Q: The target is a DUF4158 domain-containing protein from Actinomycetes: MAQEYLSAAQGDRYGRFVADPTPEELEKFFFLDAAALKEARDKRRFHNRLGWSIQWGTVRMLGTFLTDSGPADVPQVVVEYVAEQLGIADVSVAKLYGDRPQTPYEHASKIRTMLGYREFSAAEDEVAAFIASRVRKSRDSRRELFDRAVLWLIEHRVLLPGITTLSRLVTGGLFAGRRTPLRRWS

The starting minibinder is: MDPRLRALMQRLYEAVAREDLEGQRAALEEVARLEVELRAAGRVTPESEQKFRAARLMYERVEEQLR

The two are predicted to dock like this:
């Protein structure tokens, strides 16, 4: 191959916060609607209310849960924005999330069910069709197709696959759509 | 940040913690009035702008919950 699809630095950014969310992104992804607020309040401890709510917004924005990440991976502006909505004055309680290691995974499972998230395998044909359509309609680079595929998955409530899995799908779609050696020009 | 806004936000957070929708609405209405005053005086900071945006969304949520 003439190049690696993604650099190591890009791999480190896949499914992660790369900068503080904008005010528009905070409103879109981290403002708790009534159903989310009710579910958050069902947790008795404040750090679980806060942690659950942050995970609820994170999967909606990034397409994945941060169950394996430390608390340093969540921007402080996100923690503060969510804590205000829950009436939690002491945001330092966020560091207690995951004091029971199973809790983040249990929360991720319940959020997935609540919001109807699908595993990648269930939507693979759909996103492949999206990629094929983009290849026919545009001259997007491999990088641009990859980024559009990520956005498509997030928009359609599909959990992000491993980065290599998505990279292979994008590369396969690009080569299939642009493989023809000659075009009929009539 | 204006000390009146700080006091109102504290009152709001306490009402949220108590799940007091009427208390939340009352505090949010005062925040909206303070926003008008501070904008007219040219005294809105980036920090207070964030609070005003959040307050408008919370007011809509409170109104839906009271319906």
């Amino acid at each position: 191959m003439a190049q690696e699809y993604l650099s190591a630095a890009q791999g480190d950014r896949y499914g992660r916060f790369v900068a503080d969310p904008t005010p528009e992104e905070l409103e879109k992804f981290f403002f708790l609607d009534a159903a989310a607020l009710k579910e958050a309040r069902d947790k008795r401890r404040f750090h679980n209310r806060l942690g659950w709510s942050i995970q609820w917004g994170t999967v909606r924005m990034l397409g994945t849960f941060l169950t394996d990440s430390g608390p340093a991976d969540v921007p402080q502006v996100v923690v503060e924005y969510v804590a205000e909505q829950l009436g939690i004055a002491d945001v330092s309680v966020a560091k207690l999330y995951g004091d029971r290691p199973q809790t983040p995974y249990e929360h991720a499972s319940k959020i997935r069910t609540m919001l109807g998230y699908r595993e990648f395998s269930a939507a693979e044909d759909e996103v492949a069709a999206f990629i094929a359509s983009r290849v026919r309609k545009s001259r997007d680079s491999r990088r641009e197709l990859f980024d559009r595929a990520v956005l498509w998955l997030i928009e359609h409530r599909v959990l992000l696959p491993g980065i290599t899995t998505l990279s292979r799908l994008v590369t396969g779609g690009l080569f299939a759509g642009r493989r023809t050696p000659l075009r009929r020009w009539s | 940040m204006d000390p009146r806004l700080r006091a109102l936000m504290q009152r709001l957070y306490e009402a949220v913690a108590r799940e007091d929708l009427e208390g939340q609405r009352a505090a949010l209405e005062e925040v909206a009035r303070l926003e008008v005053e501070l904008r007219a005086a040219g005294r809105v900071t980036p920090e207070s702008e964030q609070k005003f945006r959040a307050a408008r969304l919370m007011y809509e949520r409170v109104e839906e919950q009271l319906r």

A: All structures and binding outcomes here are predictions from modeled complexes, not measurements.

Q: Binder V16, in helix 1, rests against target L86 and G87 and makes a backbone hydrogen bond to target R41. Could V16S give a tighter hold?

A: No, a looser hold is predicted, with no reliable placement on the target. Small, polar serine probably gives up useful nonpolar contact.

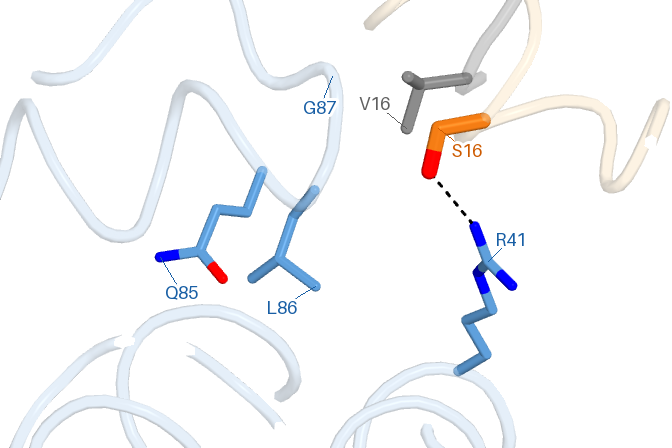
V16S is shown near target R41, L86 and G87, with the old side chain gray, the new one orange and target residues blue. In every panel, a dashed line is a polar contact in that particular model; some don't hold up in repeat predictions, and the text doesn't count them.

Q: Evaluate V16R with Q50S, which replaces a helix 3 glutamine grazing target P23, L26 and Y81: better binder, worse or equivalent?

A: Worse than the parent sequence, by prediction, with an uncertain binding position. Arginine may be unwelcome near positively charged target R41, though either replacement could be responsible.

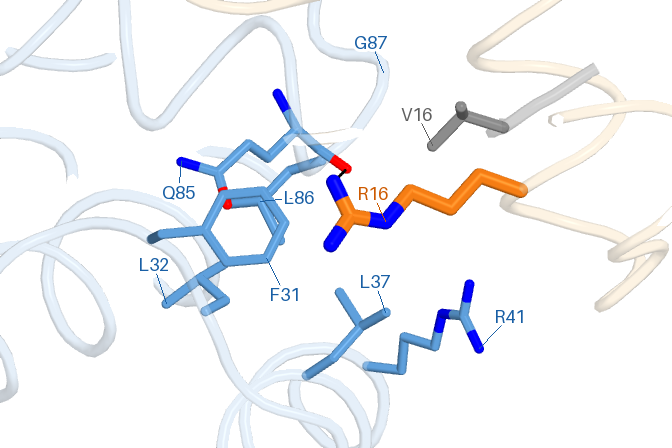
V16R is shown near target L37, R41 and L86.

Q: In binder helix 3, R53 forms a salt bridge with target E27. Binder R61 lies against target F31 and L37 and hydrogen-bonds to Q85 and the L32 backbone. How does R53A with R61W change affinity?

A: It probably lowers it. No convincing complex emerges, perhaps because both arginines' polar contacts are disrupted.

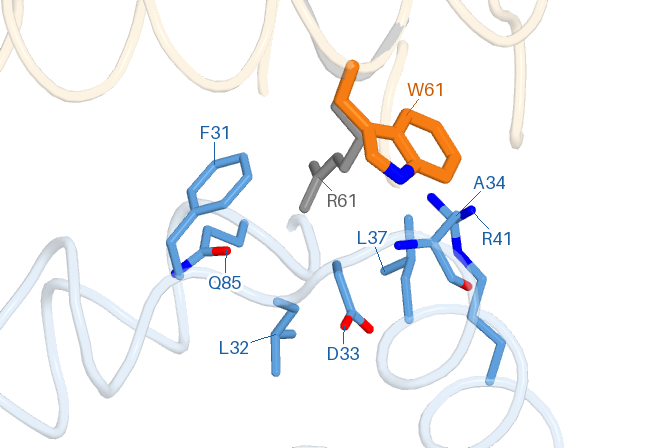
R61W is overlaid on the earlier pose near target F31, L32 and Q85.

Q: Would R61Y alone, replacing that same arginine, hurt the binder's grip?

A: Yes, predicted binding weakens greatly, and no clear pose remains. Tyrosine presumably cannot reproduce arginine's combination of a flexible stem for packing and a tip donating several hydrogen bonds.

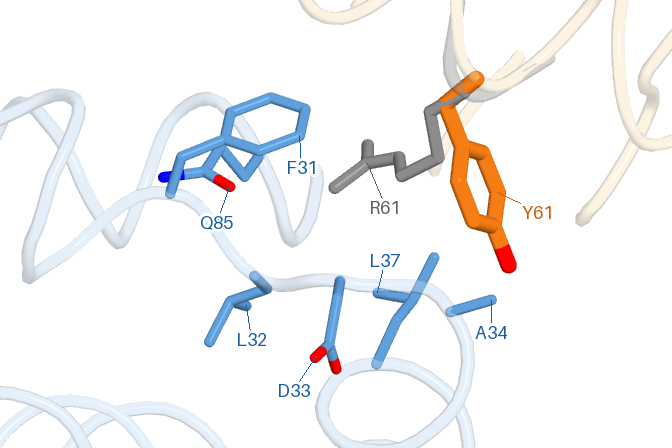
R61Y is overlaid on the earlier pose near target F31, L37 and Q85.

Q: Binder Y13, in helix 1, leans on target E84 and hydrogen-bonds to it. Is Y13K with R61M a poorer binder than the parent sequence?

A: Yes, far poorer in the prediction, with no dependable placement. Methionine lacks arginine's donors and lysine lacks tyrosine's ring, so both may contribute.

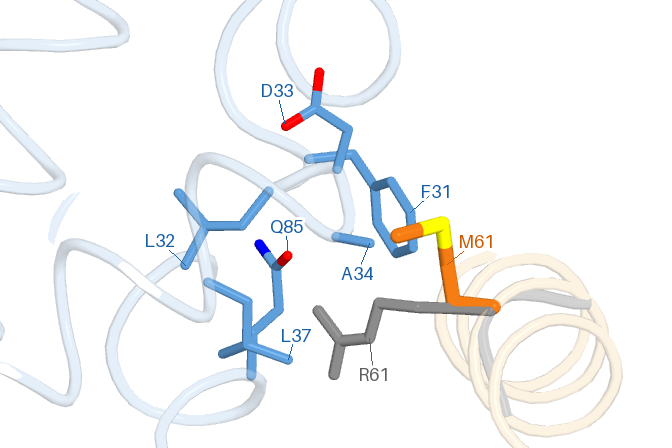
R61M is overlaid on the earlier pose near target F31, L32 and Q85.

Q: Binder loop residue E19 touches target R41, while L57 in helix 3 meets target E27 and F31. Claim: E19R with L57P binds about as well as the parent sequence. True or false?

A: False; it is predicted to bind worse, and its position is unresolved. Proline may distort the helix, and arginine may repel target R41.

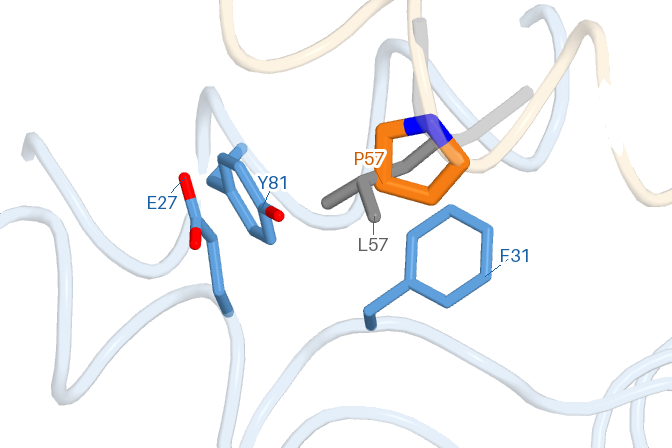
L57P is overlaid on the earlier pose near target E27, F31 and Y81.

Q: Binder A17, in helix 1, just brushes target G87. Could A17G with R61E tighten the hold?

A: No, the computed hold is much looser, without a settled pose. Glycine may destabilize the helix, and glutamate cannot donate arginine's hydrogen bond to the target backbone.

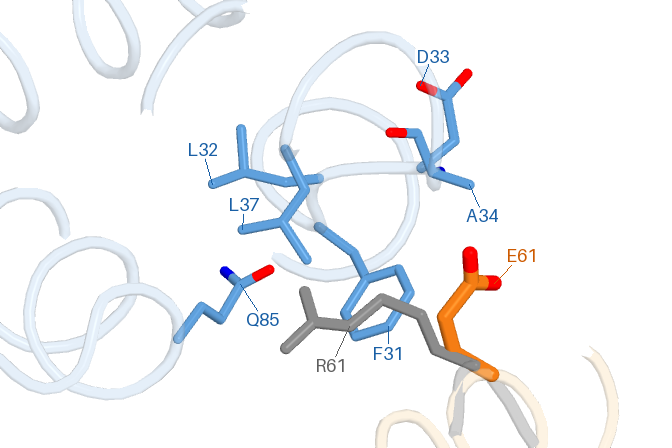
R61E is overlaid on the earlier pose near target L32, D33 and Q85.

Q: Evaluate R53E with R61F, replacing the arginines that meet target E27 and F31, respectively: better, worse or equivalent?

A: A far worse predicted binder, with no trustworthy placement. Glutamate likely repels target E27, while phenylalanine's ring supplies no hydrogen bond donors.

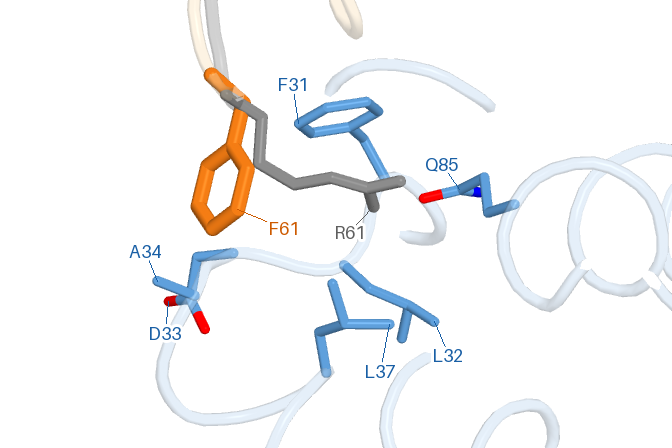
R61F is overlaid on the earlier pose near target F31, L37 and Q85.

Q: Binder M58, in helix 3, sits against target F31, as binder R61 does. How does M58W with R61D change affinity?

A: It probably leaves it about unchanged, and the parent sequence stays. However, this design docks differently: W58 contacts target P101, Q102 and Y105, while D61 makes a salt bridge with target R100 and a hydrogen bond to Q102. That says little about whether the original site tolerates aspartate.

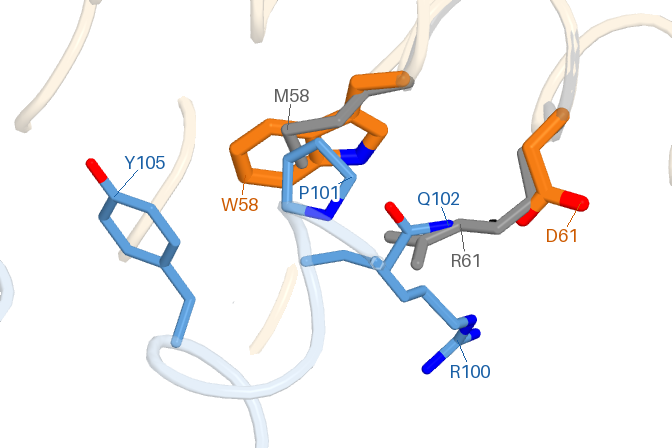
R61D and M58W are shown near target R100, P101, Q102 and Y105, with the old binder overlaid on the new pose.

Q: Would Q50D with R53A hurt the grip, given the glutamine's light contact around target P23 and the arginine's bridge to target E27?

A: Yes, modeled binding weakens sharply, leaving the pose uncertain. Adding negative charge while removing positive charge probably suits the area around target E24 and E27 poorly.

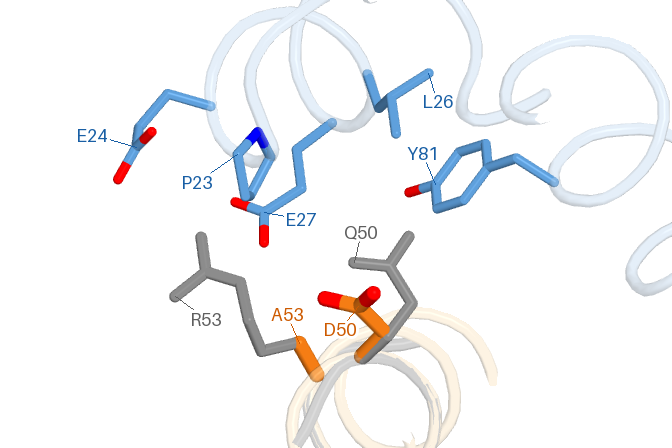
Q50D and R53A are overlaid on the earlier pose near target P23, E24 and E27.

Q: V16I changes the valine against target L86 and G87, and Q50L changes the glutamine skimming target P23, L26 and Y81. Is a design with both a poorer binder than the parent sequence?

A: No, it is predicted to be far better and becomes the parent sequence. I16 contacts target Q85, L86 and G87, L50 settles against target P23, L26 and Y81, and binder R53 gains a salt bridge with target E24. Fuller nonpolar packing likely helps, though the credit cannot be divided.

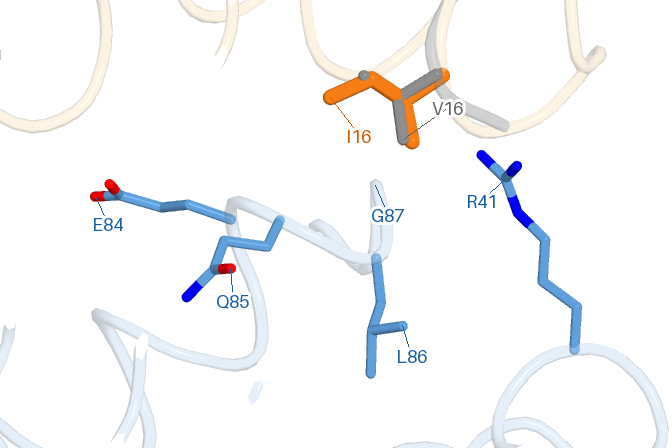
V16I is shown near target Q85, L86 and G87.

Q: I16V shortens that isoleucine on target Q85, L86 and G87, and E19R changes the glutamate beside target R41. Claim: together they leave binding about equal. True or false?

A: False; predicted binding is far worse, with no secure pose even though binder L50 remains. Reduced packing and repulsion from target R41 are both plausible causes.

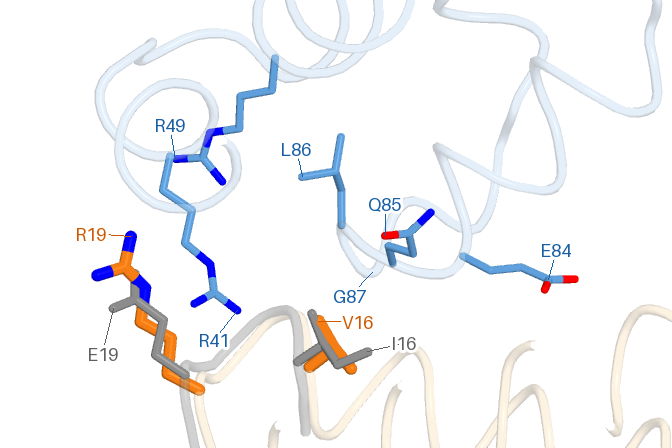
I16V and E19R are shown near target R41, L86 and G87.

Q: Could I16S at that same position, together with Y13F at the tyrosine bonded to target E84, give a tighter hold?

A: No, a looser hold is expected. F13 touches target E84, G87, I88 and A89 but lacks the hydrogen bond, and S16 makes only a backbone hydrogen bond to target R41. Binder L50 and K51 also lose some packing. The missing hydroxyl at 13, the missing bulk at 16, or both may explain it.

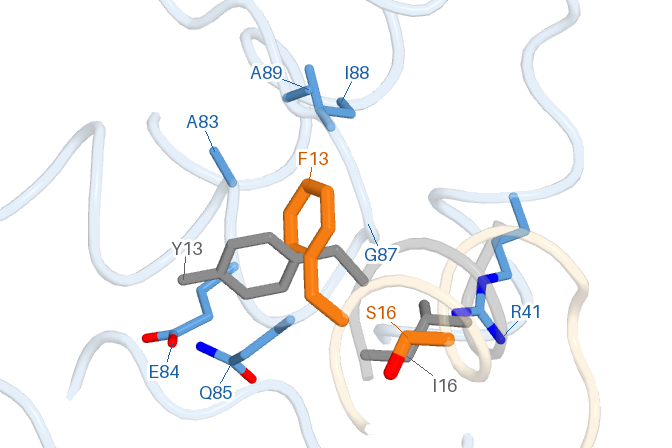
I16S and Y13F are shown near target R41, E84 and G87.

Q: Binder L57 covers target E27 and F31, and R61 still reaches target F31, L37 and the L32 backbone. Evaluate L57S with R61P: better, worse or equivalent?

A: Far worse as modeled, with no credible docking. Serine probably sacrifices packing, while proline removes arginine's contacts and may disrupt helix 3.

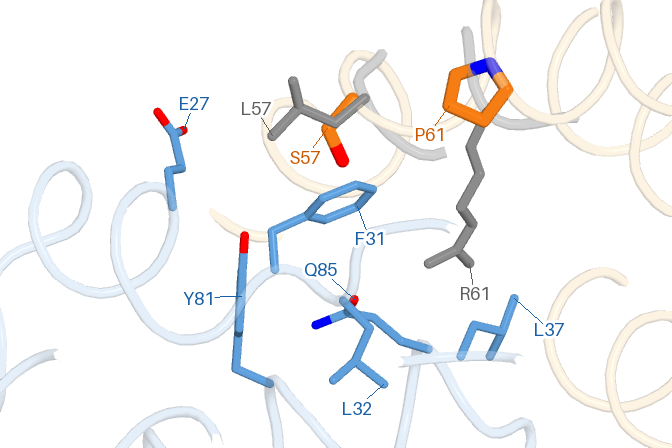
R61P and L57S are overlaid on the earlier pose near target E27, F31 and L37.

Q: Binder A54, in helix 3, scarcely reaches target F31 and Y81. How does A54F change affinity?

A: It probably raises it greatly, and this design becomes the parent sequence. F54 nestles among target F31, Y81, E84 and Q85, apparently filling space beside two aromatic rings that alanine leaves empty. Binder A17 gains contact with target G87, and R61 bonds to the target Q85 backbone, although binder L50 and K51 lose some packing.

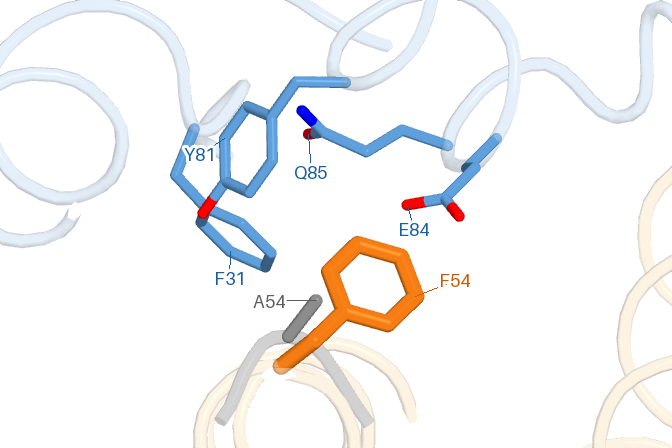
A54F is shown near target F31, Y81, E84 and Q85.

Q: Binder R53 now forms salt bridges with target E24 and E27. Would R53Y hurt the grip?

A: Yes, predicted binding is much weaker. The binder adopts another pose, with Y53 against target Y14, G15 and L62, hydrogen-bonded to the backbones of the latter two. The arginine's charge pairing likely helps hold the original orientation.

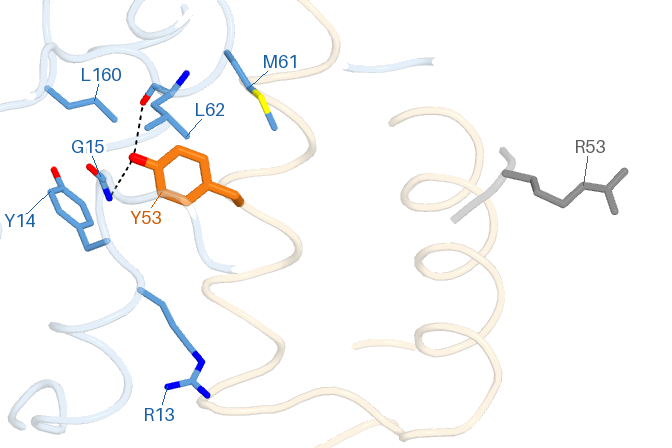
R53Y is shown near target Y14, G15 and L62, with the old binder overlaid on the new pose.

Q: Binder K51, in helix 3, forms a salt bridge with target E84, and F54 sits by target F31 and Y81. Is K51H with F54M a poorer binder than the parent sequence?

A: Yes, it is predicted to be far poorer. M54 touches the same residues as phenylalanine, and H51 trades the salt bridge for a hydrogen bond and packing. Binder Y13 also loses its hydrogen bond to target E84. Aromatic shape, charge pairing or both may matter more than simply making contact.

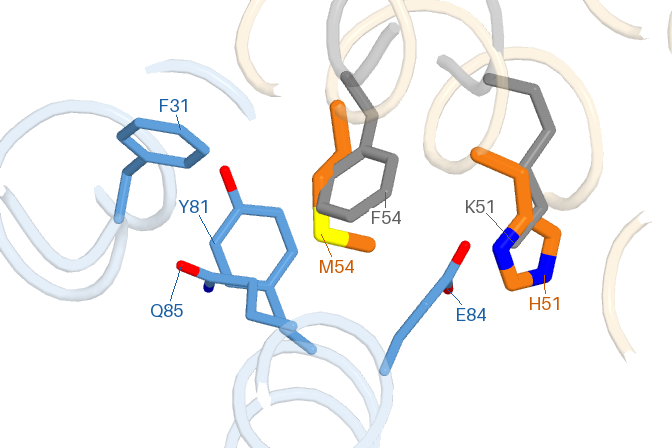
F54M and K51H are shown near target F31, Y81 and E84.

Q: Claim: M58Y, replacing the methionine against target F31, binds about as well as the parent sequence. True or false?

A: False; computed binding is worse. Y58 contacts target F31 and Q85 and bonds to the Q85 backbone, but binder R61 loses its hydrogen bonds to that glutamine, and binder F54 loses contact with target F31. The tyrosine seems to compete with its neighbors.

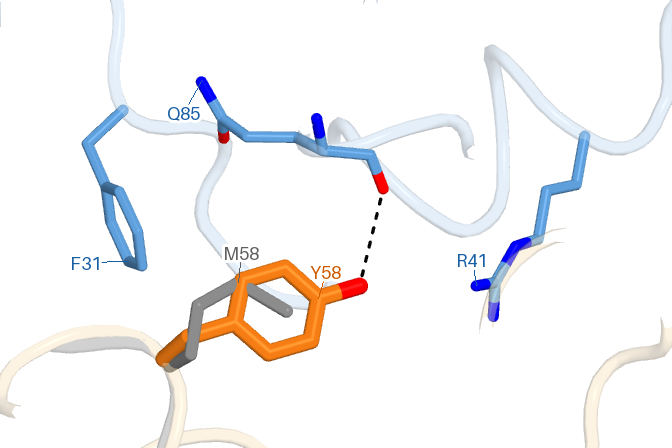
M58Y is shown near target F31, R41 and Q85.

Q: Which design is best overall?

A: The one carrying V16I, Q50L and A54F, which has a confidently modeled interface and is predicted to bind far better than the start: MDPRLRALMQRLYEAIAREDLEGQRAALEEVARLEVELRAAGRVTPESELKFRFARLMYERVEEQLR

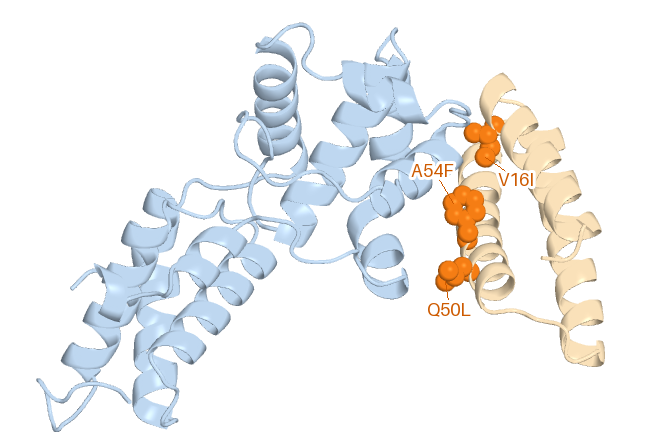
The whole final complex shows the target in pale blue and the binder in pale orange, with side chains that differ from the start as orange spheres.

Q: What does this target want from a binder?

A: The predictions favor a well-filled nonpolar center, most clearly phenylalanine at binder position 54 against target F31 and Y81, with binder L57 and M58 alongside. They also favor isoleucine at 16 against target L86 and G87, paired with leucine at 50 against target P23.

Around that center, they favor arginine at 53 for target E24 and E27, and arginine at 61 to pack against target F31 and L37 while bonding to L32 and Q85. Binder Y13 and K51 supply polar partners for target E84, though neither is examined alone.

They disfavor serine at 16, aromatic replacements for those two arginines, and tyrosine at 58. Judging only from paired replacements, they also disfavor proline in helix 3, added positive charge near target R41, and added negative charge near target E24 and E27.